Biochemist: The target is the 4Fe-4S single cluster domain-containing protein from Succinimonas amylolytica.

Target sequence: MTNEPLFNVAHIKLRTAVEGPFARCCIWFQGCLLKCPGCINPELQPLSPSHLCSLSRLTGIIADTRDKFNIEGVTFSGGEPLLQQNLWLLCREIRALGLGIIIFTGFTPEKIPQKIREHADLVLAGPYIAARHDDSRFLLGSQNKQIIEFSDRYHDQLSYFEMAAHDIMEEVCLGEAEIFFNGN

Starting minibinder: MSYEEEKAAAIQRLISLVAAYFRYAHKSPKLKEELRRQIREARRELRERFGVRVHFFLRPRYRL

Every structure and every shift in binding discussed here comes from computation, with nothing measured.

What does R to K at position 43, in the binder's second helix, do?

Structural biologist: Computed binding stays about level. Binder R43 forms a salt bridge with target E43, whereas the shorter lysine finds no stable partner. Elsewhere, binder I15 gains contact with target V172. The salt bridge seems dispensable, and the starting design remains the current lead.

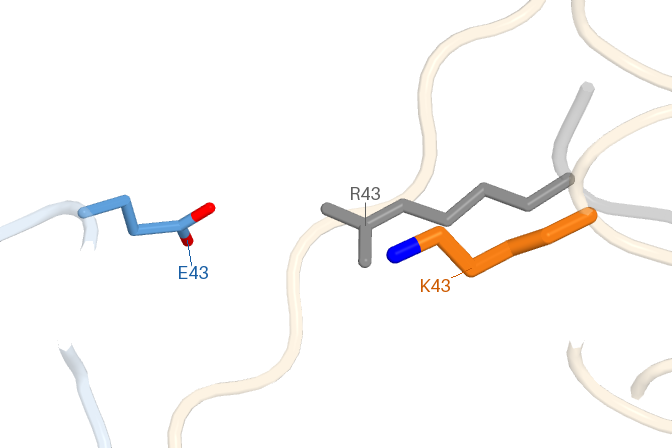
R to K at position 43 near target E43, with the old side chain gray, the new one orange and target residues blue. Each close-up shows one of several predicted models, with close polar atoms joined by dashes; the text goes by what most predictions agree on, which may be fewer bonds.

Biochemist: And H to L at position 55, in the binder's strand?

Structural biologist: The mutant ranks far lower. Binder H55 hydrogen-bonds to target E178 and packs against E178 and F180, while its backbone pairs with target I179 and F181. Leucine cannot make that side-chain hydrogen bond, which may matter, but the model cannot place this mutant reliably enough to show its contacts.

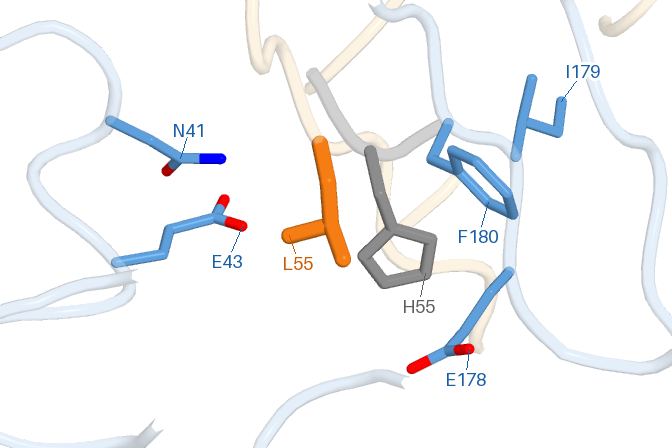
H to L at position 55, with target E178, I179 and F180.

Biochemist: What about H to R at position 55?

Structural biologist: Computed binding goes down. Arginine preserves the backbone pairing and the packing on target F180, but gives up E178 and hydrogen-bonds to the backbone of target A10. Both replacements suggest that histidine's compact, polar ring suits the space beside E178, so it stays.

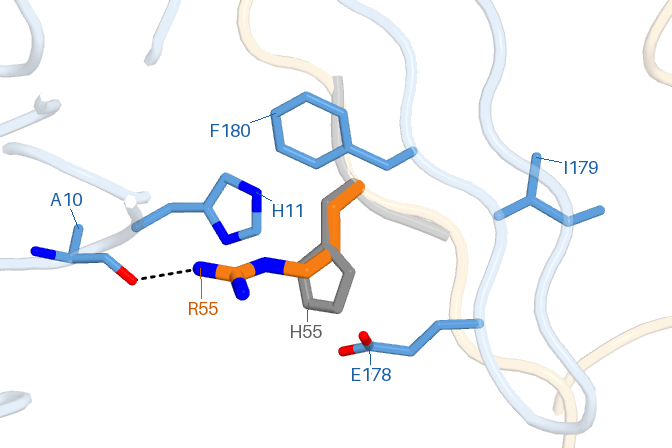
H to R at position 55, with target A10, E178 and F180.

Biochemist: How does F to E at position 56, in the same strand, fare?

Structural biologist: It is much less likely to bind, by the model. Binder F56 rests against target F181, and with glutamate no dependable binding arrangement emerges. Putting a charge where two aromatic rings meet is probably costly.

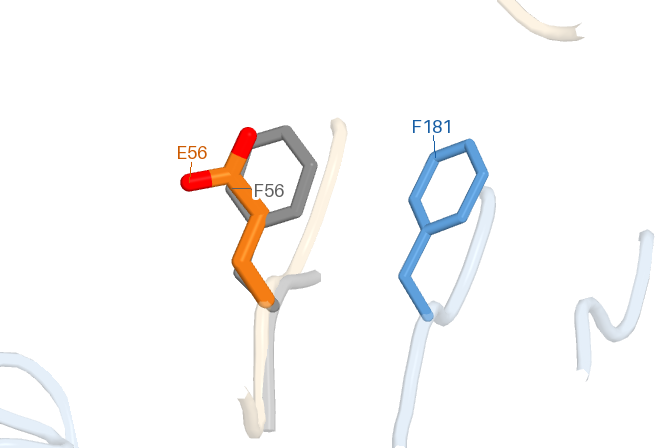
F to E at position 56, beside target F181.

Biochemist: What happens with F to M at position 22, in the first helix?

Structural biologist: The modelled interface improves, and this mutant becomes the current lead. Methionine touches the same target residues as phenylalanine: I168, E170 and N184. Its flexible chain may fit them more comfortably than a rigid ring. Binder I15 also reaches target V172, though that happened with K43 without benefit.

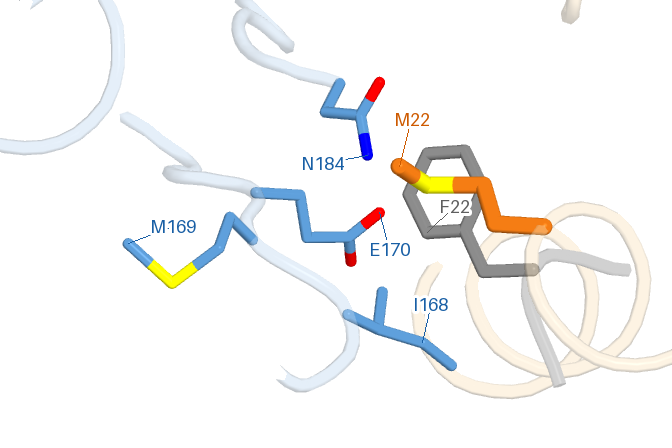
F to M at position 22, with target I168, E170 and N184.

Biochemist: And R to K at position 53, in the strand?

Structural biologist: The ranking hardly moves, so R53 stays. Either residue hydrogen-bonds to target A177 and I179 backbone to backbone, which probably explains why the side chains are interchangeable.

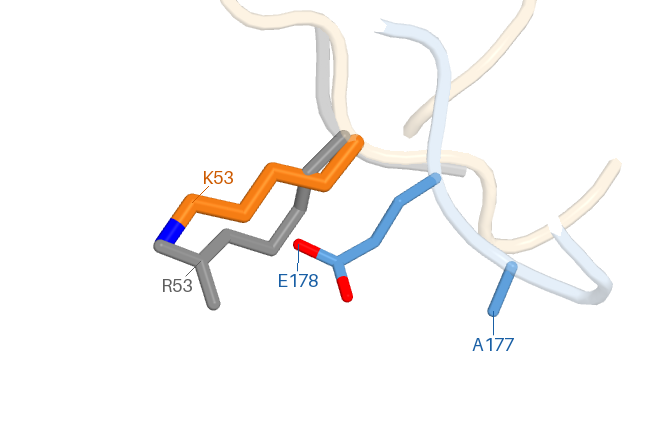
R to K at position 53, near target A177 and E178.

Biochemist: What comes of K to R at position 32, in the second helix?

Structural biologist: Computed binding goes up, making this the current lead. Neither side chain has a lasting contact with the target, so any effect is presumably indirect. Binder R23 moves from target I168 to M169 and forms a salt bridge with E170, and binder L58 gains target G183. Meanwhile, binder M22 loses target I168 and binder Y62 loses target N184.

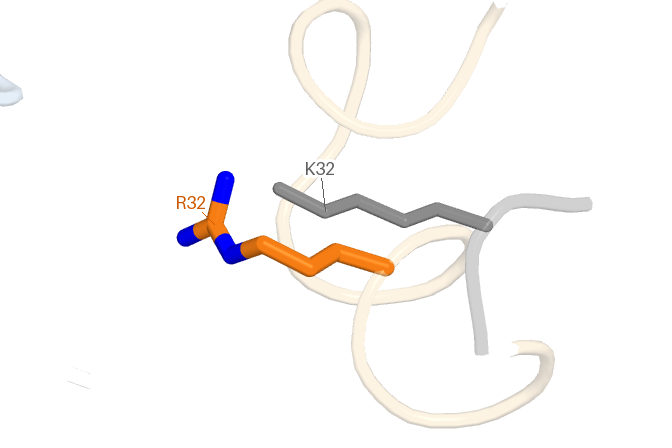
K to R at position 32, with no target residue close enough to draw.

Biochemist: How about R to K at position 59, in the loop after the strand?

Structural biologist: This one ranks lower than the current lead. Lysine retains arginine's salt bridge to target E19, hydrogen bond to S77, packing on F104 and L139, and backbone pairing with G183, and it adds N184. Little at the site explains the decline, although binder R23 loses target M169 and E170, and binder L58 loses target G183.

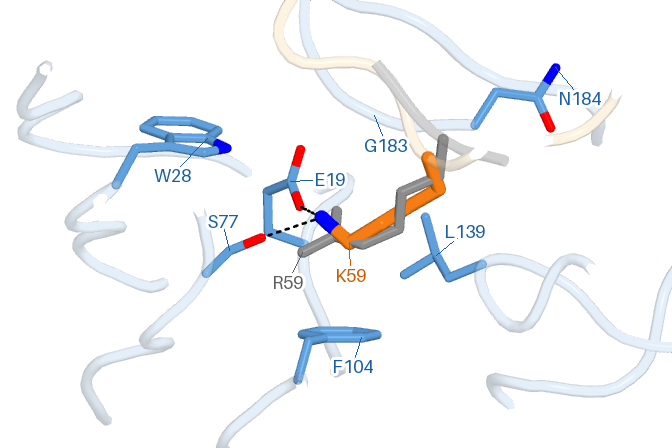
R to K at position 59, with target E19, S77, F104 and L139.

Biochemist: And L to T at position 46, in the second helix?

Structural biologist: The modelled interface deteriorates. Binder L46 only grazes target I179, and threonine has no persistent contact. Binder R23 again loses target M169 and E170. Threonine is more polar and less suited to helices, so it may weaken the binder's own packing.

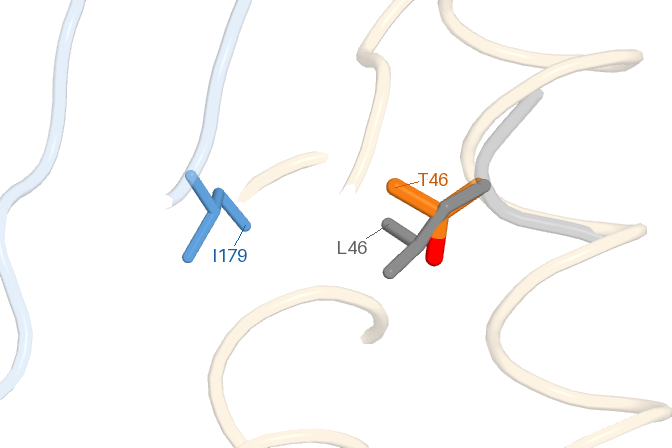
L to T at position 46, near target I179.

Biochemist: What does V to A at position 18, in the first helix, do?

Structural biologist: Computed binding drops. Alanine still touches target F181, but offers the ring less hydrophobic surface than valine, which probably loosens the fit. Binder R23 also loses target M169 and E170, and binder R59 comes off target L139.

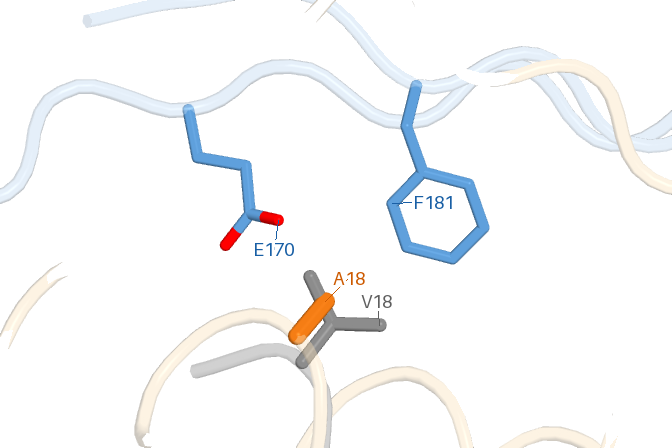
V to A at position 18, with target E170 and F181.

Biochemist: And I to F at position 15, in that same helix?

Structural biologist: By the model, the mutant is less likely to bind. In the current lead, binder I15 packs on target F181. Phenylalanine reaches V172 as well, but binder R23 parts from target M169 and E170. The larger ring may nudge the helix out of place despite its extra contact.

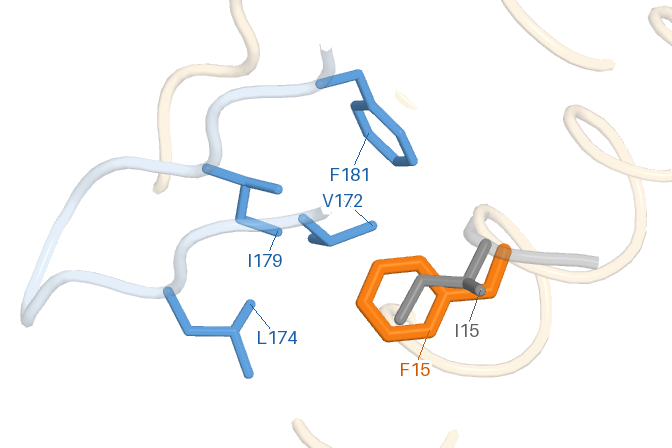
I to F at position 15, with target V172 and F181.

Biochemist: What about R to L at position 59?

Structural biologist: Computed binding is essentially unchanged, and R59 stays. Leucine gives up the polar contacts with target E19 and S77 but keeps the packing on F104 and L139 and the backbone pairing with G183. Elsewhere, binder R63 loses target C39. Since lysine keeps the charge and ranks lower, positive charge seems not to be what decides this position.

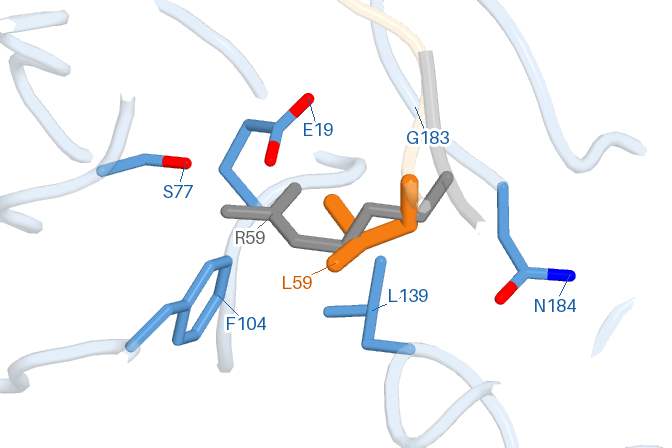
R to L at position 59, with target E19, F104 and L139.

Biochemist: How does R to K at position 43 fare now that the binder carries M22 and R32?

Structural biologist: It ranks higher and becomes the current lead. In this background, neither arginine nor lysine holds on to the target, so there is no salt bridge to sacrifice. Binder I11 gains target L174, and binder R59 gains hydrogen bonds to the backbones of target L139 and G183. Binder M22 loses target N184, and binder R23 loses target M169 and E170, so those contacts are apparently not essential. The benefit looks indirect and dependent on the rest of the sequence.

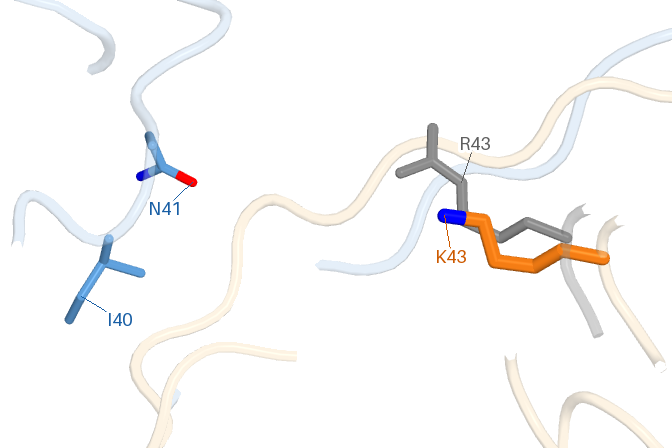
R to K at position 43, near target I40 and N41.

Biochemist: And L to Y at position 58, just past the strand?

Structural biologist: The modelled interface deteriorates sharply. Binder L58 sits against target F181, N182 and G183. Tyrosine keeps these, adds I40 and N184, and hydrogen-bonds to E170 and, through backbone, N41. Binder R59 and R61 also gain target S77 and Y128, respectively. However, binder F57 loses its backbone pairing with target G183, binder R59 its hydrogen bond to target L139, and binder I11 its packing on target L174. The bulky ring may pry its neighbors out of position.

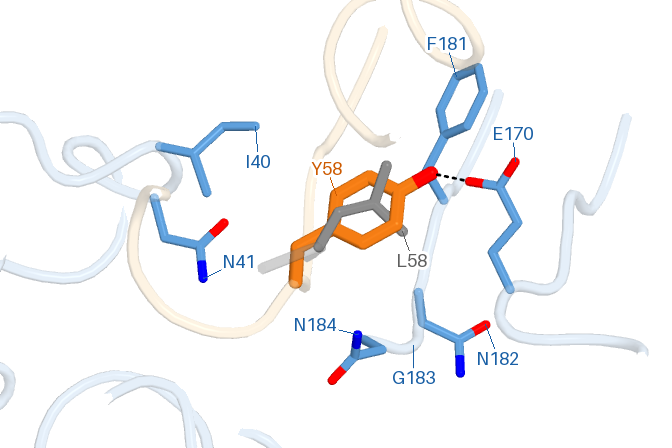
L to Y at position 58, with target I40, N41, E170 and F181.

Biochemist: What happens with G to S at position 51, in the loop before the strand?

Structural biologist: Computed binding goes down. Both residues merely brush target A177. Binder R59 gains backbone pairing with target G183 but loses its hydrogen bond to L139. These contacts explain little, though glycine may allow a turn that serine strains.

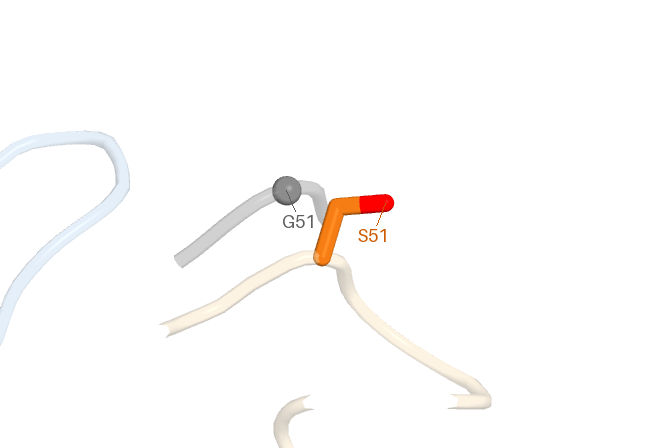
G to S at position 51, with no target residue close enough to draw.

Biochemist: Which design comes out best overall?

Structural biologist: The one carrying F to M at position 22, K to R at position 32 and R to K at position 43. It ranks far higher than the starting design, with a confidently predicted interface, although none of these three residues makes a stable target contact in it.

Final sequence: MSYEEEKAAAIQRLISLVAAYMRYAHKSPKLREELRRQIREAKRELRERFGVRVHFFLRPRYRL

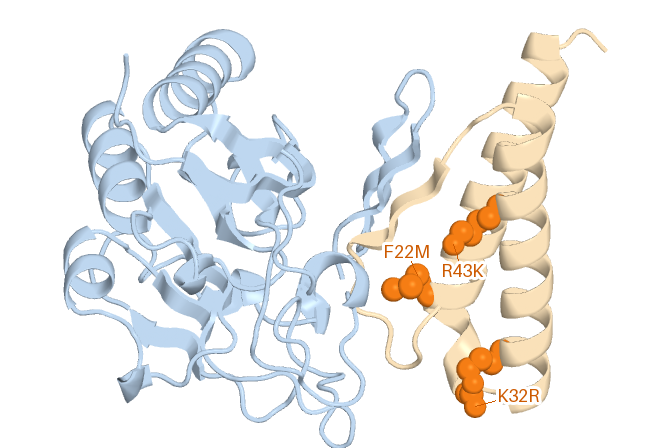
The whole final complex, with the target pale blue, the binder pale orange and side chains that differ from the start as orange spheres.

Biochemist: So what does this target want from a binder?

Structural biologist: The predictions favor a strand, binder positions 53 to 57, that pairs with the target's backbone from A177 to G183. Histidine is preferred at 55, beside target E178 and F180, while arginine or lysine serves at 53. Binder F57 lies against target H11, W28, L44 and F180, though no substitution tests it.

They also favor a hydrophobic cover for target F181, made of binder L14, I15, V18, V54, F56 and L58, with binder I11 on target L174 and I179. Binder position 59, beside target L139, accepts arginine or leucine better than lysine. Around this core, the model prefers M22, R32, K43, L46 and G51 in the binder.

The substitutions to avoid are leucine or arginine at 55, a negative charge at 56, a smaller side chain at 18 and aromatic bulk at 15 or 58. Extra contacts alone do not raise predicted binding, and what appears to count is a snug fit around target F181 with the strand pairing intact.